# Substitutions in a minibinder against an archaeal ArsR-type helix-turn-helix protein

Target sequence: MPLEKLFTGSATAKIIDVLWENQKTDLTLTEIANKAGIHYTSLMKALPLLERLGMVTMTRQVGNARLYKINKGDAMVKRLIKLLDELNARLAERKPVKKVIPVPKKISSSIPKSPRPGLEIRRNLDTAVSRISESDQS

Starting binder, 84 residues: SNRREEIYREVFREAGVENPEEKAREIVENGRDDNAQHMGIDRVLSDSGVDFYELFYEAYEKYGDFDTAEEMAEKILKVVRERQ

Structure prediction before any mutation:
């Protein structure tokens, strides 16, 4: 998960990493949350900004399940994918010193009580974005 | 605690879900954490023809951020009651 290595603990970074790793298929929200190691609610809160920016798109709906994919057709996303490819390659070249630890640790997703997705900025929201310097409140 | 069950029951009752007491109890008893309970609420509402996505985002937009399935359900309950 290359982007999460830069932005440790970020739900948004984890979501982008999962969708980058799984570019060939769409995923349900449950699948994304499980693969990212985040709460379903955290995913749902982050999703509107990613959709508005054209980074993630809903590809189909099967019953009540909505499926999503990284939007490879978007020029910004193409550049992001290249960036993530490079970042991942650089991370693989610099092996962690703890490589000799014999017991795999369960990934602990400690999601801090966070500022809002896409907002610095608790108030997030489209309104908060249009106001720009909104305070950090959910 | 019983507070979550009461809130989920009221959401389901106000939304017109059949057997709201049983379904609320099942979510609390079978949902191991907030993530599972959030998904359970989604499933119950969706199976009854209620658009969970719309309720979630309206509640989030009108009543602000939340951290738990309990808080989410409280805000959704406000939205459901306003639609009555």
């Amino acid at each position: 998960m290359p982007l999460e290595k830069l932005f440790t603990g970020s739900a948004t970074a984890k979501i982008i990493d999962v969708l980058w790793e799984n570019q060939k298929t769409d995923l349900t929200l449950t699948e994304i949350a499980n693969k990212a190691g985040i709460h379903y609610t955290s995913l749902m809160k982050a999703l509107p900004l990613l959709e508005r920016l054209g980074m993630v798109t809903m590809t189909r709906q099967v019953g009540n399940a909505r499926l999503y994919k990284i939007n490879k057709g978007d020029a910004m996303v193409k550049r992001l994918i290249k960036l993530l490819d490079e970042l991942n390659a650089r991370l693989a070249e610099r092996k962690p010193v703890k490589k000799v630890i014999p017991v795999p640790k369960k990934i602990s997703s400690s999601i801090p009580k966070s500022p809002r997705p896409g907002l610095e900025i608790r108030r997030n929201l489209d309104t908060a974005v249009s106001r720009i310097s909104e305070s950090d409140q959910s | 605690s019983n507070r979550r069950e009461e809130i989920y029951r009221e959401v389901f009752r106000e939304a017109g879900v059949e057997n709201p007491e049983e379904k609320a109890r099942e979510i609390v008893e079978n949902g191991r954490d907030d993530n599972a309970q959030h998904m359970g609420i989604d499933r119950v509402l969706s199976d009854s023809g209620v658009d969970f996505y719309e309720l979630f985002y309206e509640a989030y937009e009108k009543y602000g951020d939340f951290d738990t399935a309990e808080e989410m359900a409280e805000k959704i309950l406000k939205v459901v009651r306003e639609r009555q």

The site was largely helical, comprising target Leu29, Tyr40, Thr41, Met44, Lys45, Leu47, Pro48 and Glu51, with His39 and Asn64 in loops and Arg66 and Tyr68 in strands. The binder met it with its third and fourth helices and a following loop.

All structures and outcomes were computed, and nothing was measured in a laboratory. Each design was compared with the parent sequence, the best found up to that point.

## Asn35 to Ser, Phe52 to Gly, Phe66 to Asn

Predicted binding strength fell sharply, and no reliable complex emerged. Binder Asn35 had hydrogen-bonded to the target Tyr40 backbone, Phe52 had rested on Met44, and Phe66 on Thr41 and Lys45. Removing two rings probably sacrificed nonpolar surface, and glycine may have loosened helix 4.

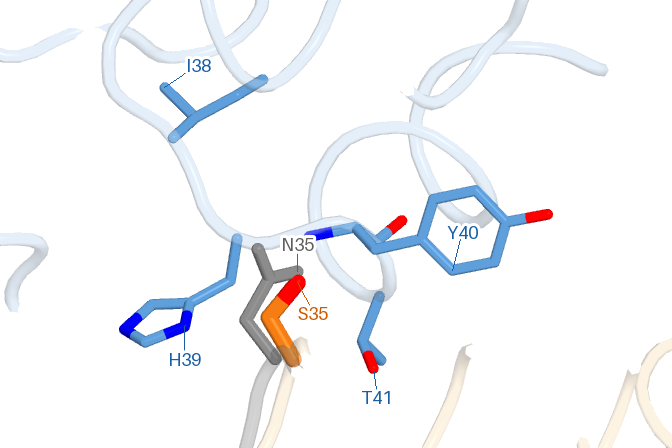
Asn35 to Ser, overlaid on the parent pose near target His39 and Tyr40, with the old side chain gray, the new orange and target residues blue. Dashes in these pictures mark polar contacts in a single prediction; the text follows the consensus of the predictions, so the two can differ.

## Ser46 to Glu, Phe52 to Tyr, Glu61 to Gln

This design looked like a large step backward in the model. Binder Ser46 had contacted target Asn64, Phe52 had lain against Met44, and Glu61 had no steady partner. With no dependable pose, the contacts left the loss unexplained.

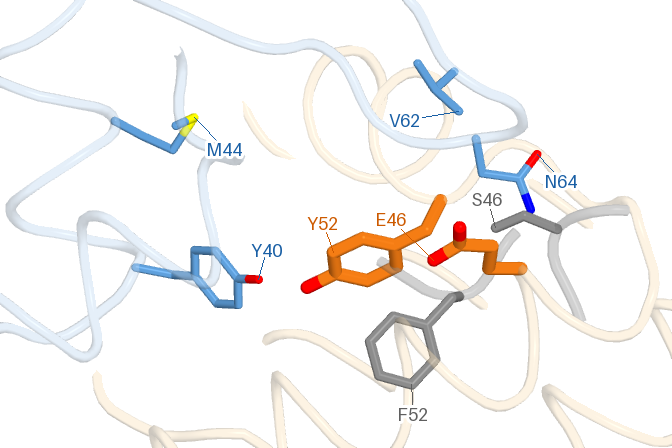
Phe52 to Tyr and Ser46 to Glu near target Met44 and Asn64.

## Tyr53 to Leu, Asp65 to Pro, Asp67 to Asn

Carrying these substitutions, the binder was impaired in predicted binding and had no settled position. Its Tyr53 had spanned target Leu29, Met44 and Arg66, while Asp65 formed a salt bridge with Lys45; Asp67 had no regular contact. Leucine offers less reach and proline no charge, so either could have contributed.

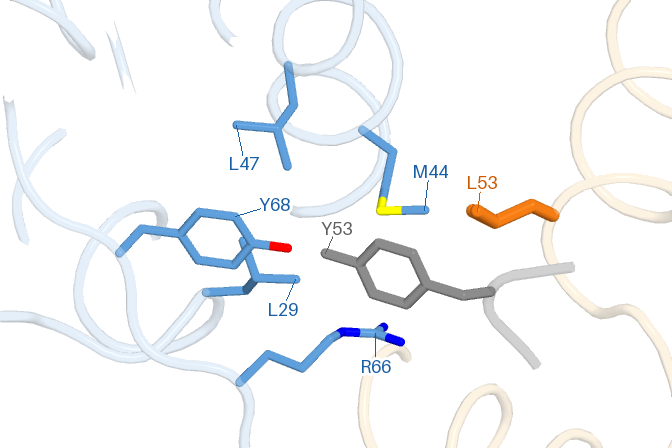
Tyr53 to Leu near target Leu29, Met44 and Arg66.

## Phe56 to Asp, Tyr57 to Lys, Asp65 to Glu

The affinity prediction dropped steeply, leaving the pose uncertain. Binder Phe56 and Tyr57 had covered target Thr41, Met44 and Pro48. Charged replacements are costly to bury on such a surface, a likelier problem than lengthening the acid that paired with Lys45.

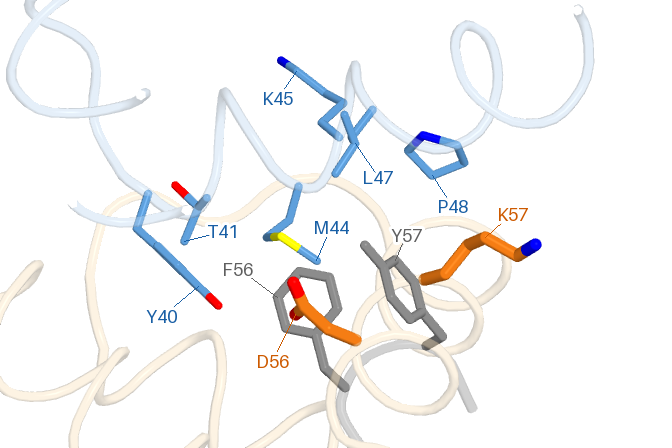
Tyr57 to Lys and Phe56 to Asp near target Thr41, Met44 and Pro48.

## Asp42 to Lys, Ser46 to Glu, Gln84 to Arg

This variant was expected to bind more tightly and became the parent sequence. In a shifted pose, binder Lys42 lay against target Tyr40, replacing the aspartate's hydrogen bond. Glu46 still touched Asn64 but lacked the earlier backbone hydrogen bond, Phe52 left Met44, and Arg84 had no steady partner. Lysine's methylene chain may suit the tyrosine ring, although no substitution was isolated.

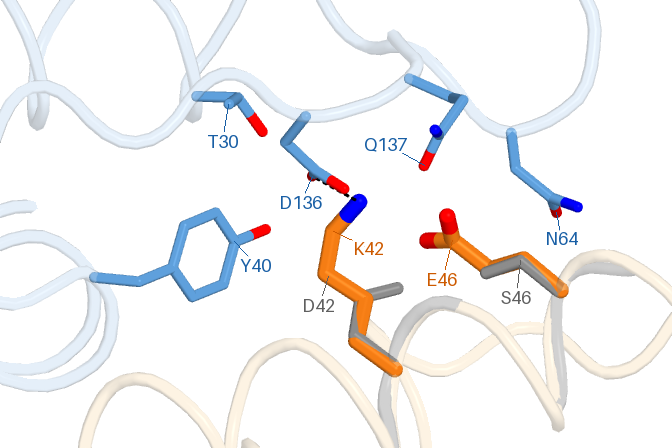
Asp42 to Lys and Ser46 to Glu near target Tyr40 and Asn64, with the old binder overlaid on the new pose.

## His38 to Arg, Lys42 to Asp, Tyr57 to Met

The calculation suggested much weaker binding, with no trustworthy pose. Binder His38 had hydrogen-bonded to target Thr41, Lys42 had lain on Tyr40, and Tyr57 had bonded to the Met44 backbone. All three contacts were altered together, obscuring the cause.

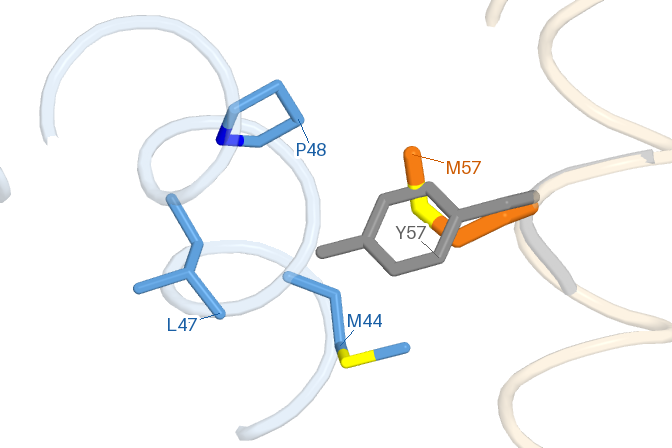
Tyr57 to Met, overlaid on the parent pose near target Met44, Leu47 and Pro48.

## His38 to Met, Tyr57 to Met, Glu61 to Gln

Predicted binding strength grew greatly, and this design became the parent sequence. Binder Met38 kept contact with target Thr41, and Met57 reached Leu47 as well as Met44 and Pro48, though both positions gave up hydrogen bonds. Gln61 grazed Pro48. Elsewhere, binder Glu54 gained a salt bridge to Arg66 and Phe56 reached Lys45, while Asn35 lost its bond to Tyr40.

Flexible methionines may have fitted the nonpolar surface better. Met57 had also appeared in the preceding design, so its value evidently depended on the accompanying residues.

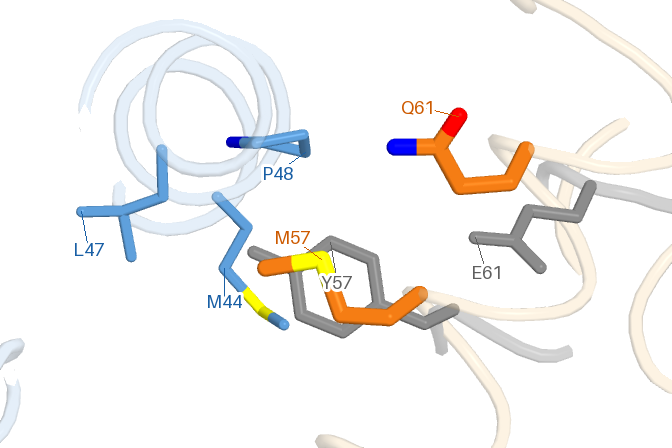
Tyr57 to Met and Glu61 to Gln near target Met44, Leu47 and Pro48.

## Tyr53 to Met, Tyr60 to Arg, Asp65 to Pro

In the model this was a major setback, without a clear pose. Binder Tyr53 had by then added hydrogen bonds to target Glu51 and Tyr68, which methionine could hardly reproduce. Tyr60 and Asp65 had flanked target Lys45, so adding a positive charge while removing a negative one was plausibly unfavorable too.

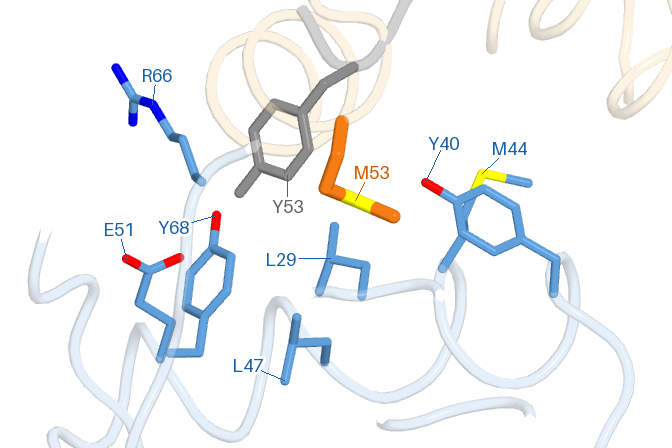
Tyr53 to Met near target Leu29, Glu51, Arg66 and Tyr68.

## Glu5 to Ala, Asn30 to Lys, Phe52 to Tyr

With these substitutions, predicted binding improved, giving a new parent sequence. Binder positions 5 and 30, in the first two helices, had no steady target contact before or after. Tyr52 only brushed target Tyr40 and Met44, whereas Phe52 had again been resting on Met44, and binder Phe66 picked up contact with Thr41. These small changes did not clearly explain the gain.

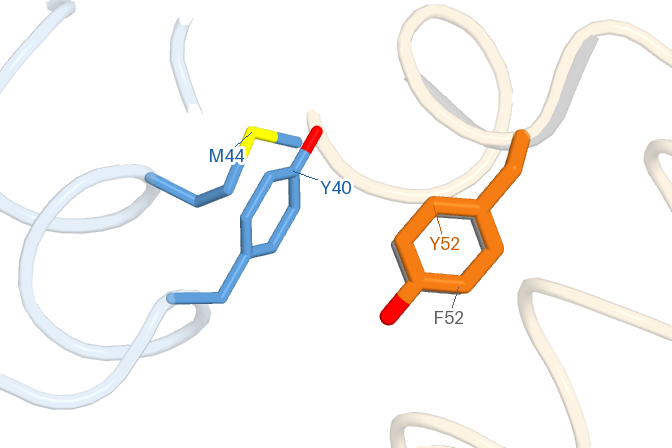
Phe52 to Tyr near target Tyr40 and Met44, with the old binder overlaid on the new pose.

## Tyr52 to Leu, Tyr53 to Phe, Phe56 to Met

Computed affinity was far lower, and the pose unresolved. Binder Tyr52 had been peripheral, but Phe53 lacked the hydroxyl suited to target Glu51 and Tyr68. Met56 also removed a ring from Thr41, Met44 and Lys45. Hydrophobicity alone apparently did not suffice.

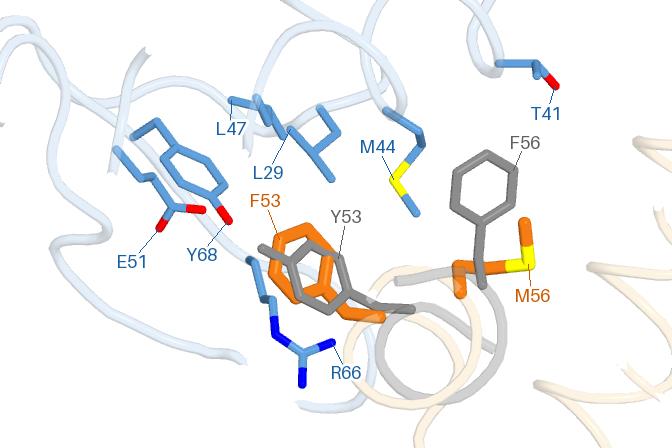
Tyr53 to Phe and Phe56 to Met, overlaid on the parent pose near target Thr41, Met44, Glu51 and Tyr68.

## Asp33 to His, Tyr60 to Arg, Asp65 to Trp

This variant was expected to bind far more weakly and could not be placed reliably. Binder Asp33 had no steady partner. Target Lys45, however, again lost its neighboring ring and acid, and may have repelled the incoming arginine.

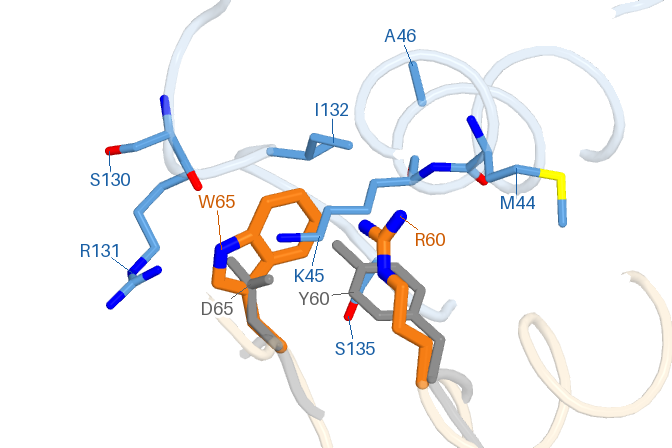
Asp65 to Trp and Tyr60 to Arg, overlaid on the parent pose near target Lys45.

## Met39 to Ala, Glu46 to Ala, Tyr60 to Glu

The model pointed to greatly weakened binding, with no firm pose. The alanines trimmed binder side chains that had touched target Tyr40 and Asn64. Glu60 offered Lys45 an opposite charge, but this apparently did not offset the combined loss of packing.

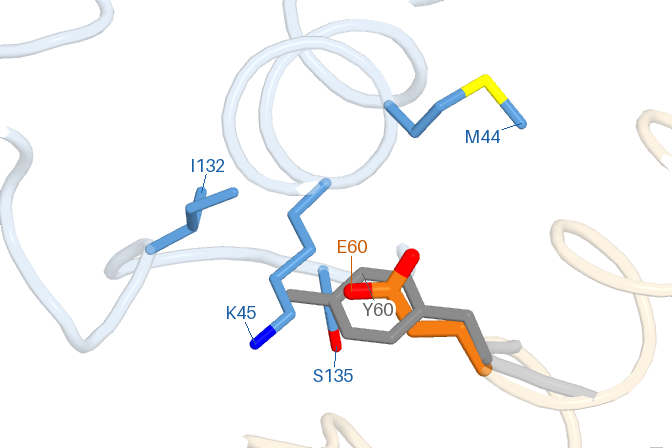
Tyr60 to Glu, overlaid on the parent pose near target Met44 and Lys45.

## Glu46 to Ser, Tyr60 to Phe, Asp67 to Leu

Predicted binding strength shrank drastically, and the pose became uncertain. Binder Ser46 shortened the side chain beside target Asn64, Phe60 retained the ring that had met Lys45, and Leu67 replaced a loop acid with no regular partner. The known contacts did not account for so large a loss.

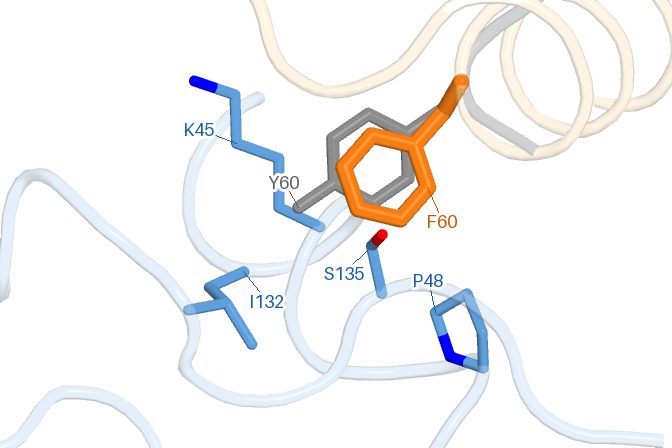
Tyr60 to Phe, overlaid on the parent pose near target Lys45 and Pro48.

## Asn35 to Tyr, Glu46 to Ser, Tyr53 to Lys

This design looked far poorer in the model, which found no convincing complex. Binder Asn35 had hydrogen-bonded to target His39, and Glu46 had touched Asn64. Lys53 exchanged a well-connected ring for a positive charge, probably ill suited to target Leu29, Met44 and Arg66.

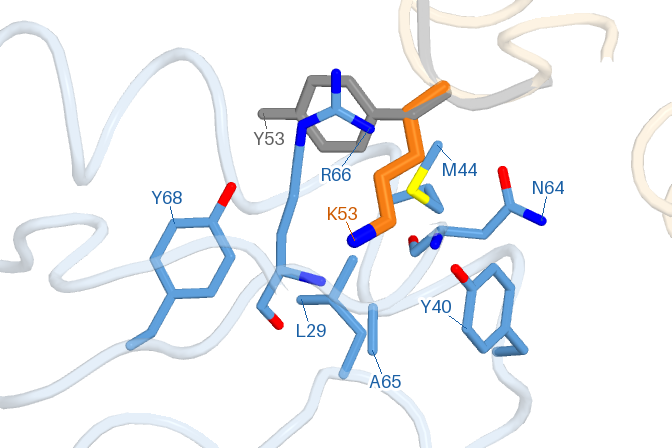
Tyr53 to Lys, overlaid on the parent pose near target Leu29, Met44 and Arg66.

## Asp51 to Gln, Phe56 to Tyr, Gln61 to Thr

Predicted binding was severely impaired, with no assured pose. Neutral Gln51 could not retain the binder's Asp51 salt bridge to target Arg66, and the Tyr56 hydroxyl may have crowded Thr41, Met44 or Lys45. Gln61 had made no lasting contact.

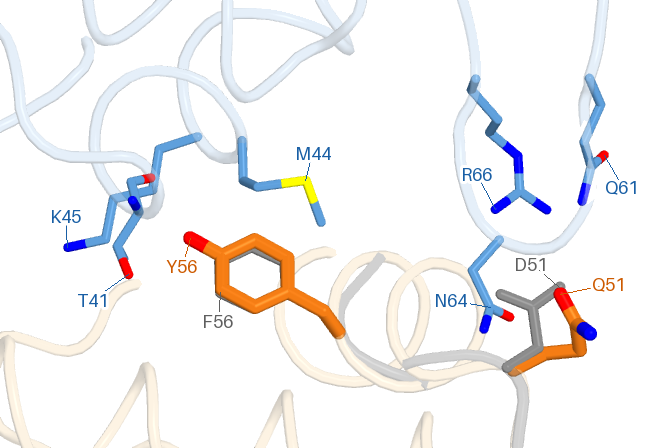
Phe56 to Tyr and Asp51 to Gln, overlaid on the parent pose near target Thr41, Met44, Lys45 and Arg66.

## Asp33 to Gln, Met57 to Trp, Asp67 to Tyr

Computed affinity fell markedly, and the pose shifted. Binder Trp57 kept only target Pro48, losing Met44 and Leu47, while Phe66 left Thr41. Gln33 grazed target Gln137, and Tyr67 found no steady partner. The rigid indole was perhaps too bulky for the space methionine had filled.

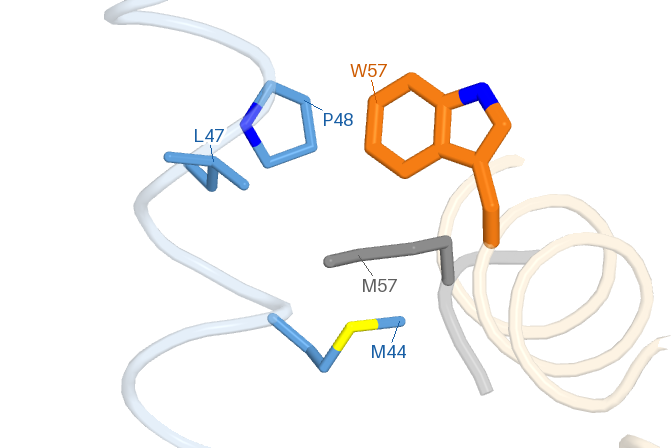
Met57 to Trp near target Met44, Leu47 and Pro48.

## The final design and the target's preferences

The best design was the one that added Ala5, Lys30 and Tyr52 to the previously retained Met38, Lys42, Glu46, Met57, Gln61 and Arg84. It was predicted to bind far better than the starting binder, through a confidently modelled interface.

Final sequence: SNRRAEIYREVFREAGVENPEEKAREIVEKGRDDNAQMMGIKRVLEDSGVDYYELFMEAYQKYGDFDTAEEMAEKILKVVRERR

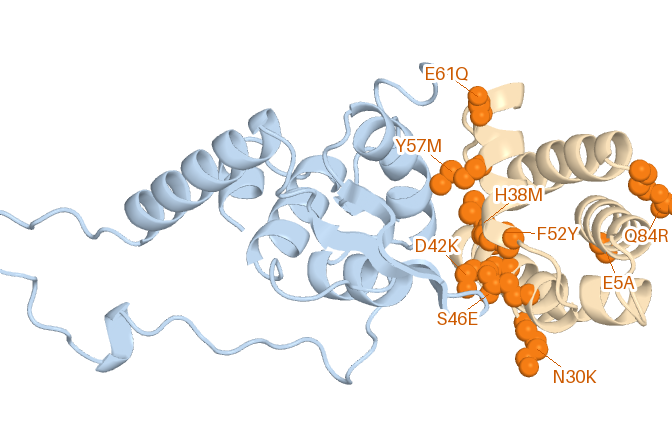
The final complex, with the target pale blue, the binder pale orange and side chains differing from the start as orange spheres.

The predictions favored a nonpolar center on binder helix 4: Phe56 over target Thr41, Met44 and Lys45, and flexible Met57 across Met44, Leu47 and Pro48. Beside them, binder Tyr53 supplied both a ring for Leu29, Met44 and Arg66 and hydrogen bonds to Glu51 and Tyr68.

The favored designs met the target's positive charges with acids: binder Asp51 and Glu54 at Arg66, and Asp65 at Lys45, flanked by the rings of Tyr60 and Phe66. On helix 3, they placed long side chains against the target, with Met38 on Thr41, Met39 and Lys42 on Tyr40, and Glu46 on Asn64, while polar Asn35 bonded to His39.

The predictions disfavored designs that replaced binder Tyr53, Phe56 or Tyr60, put charge or a bulky ring at position 57, or removed the acids facing target Lys45 and Arg66. Because every design combined three substitutions, these preferences remained inferences about individual positions.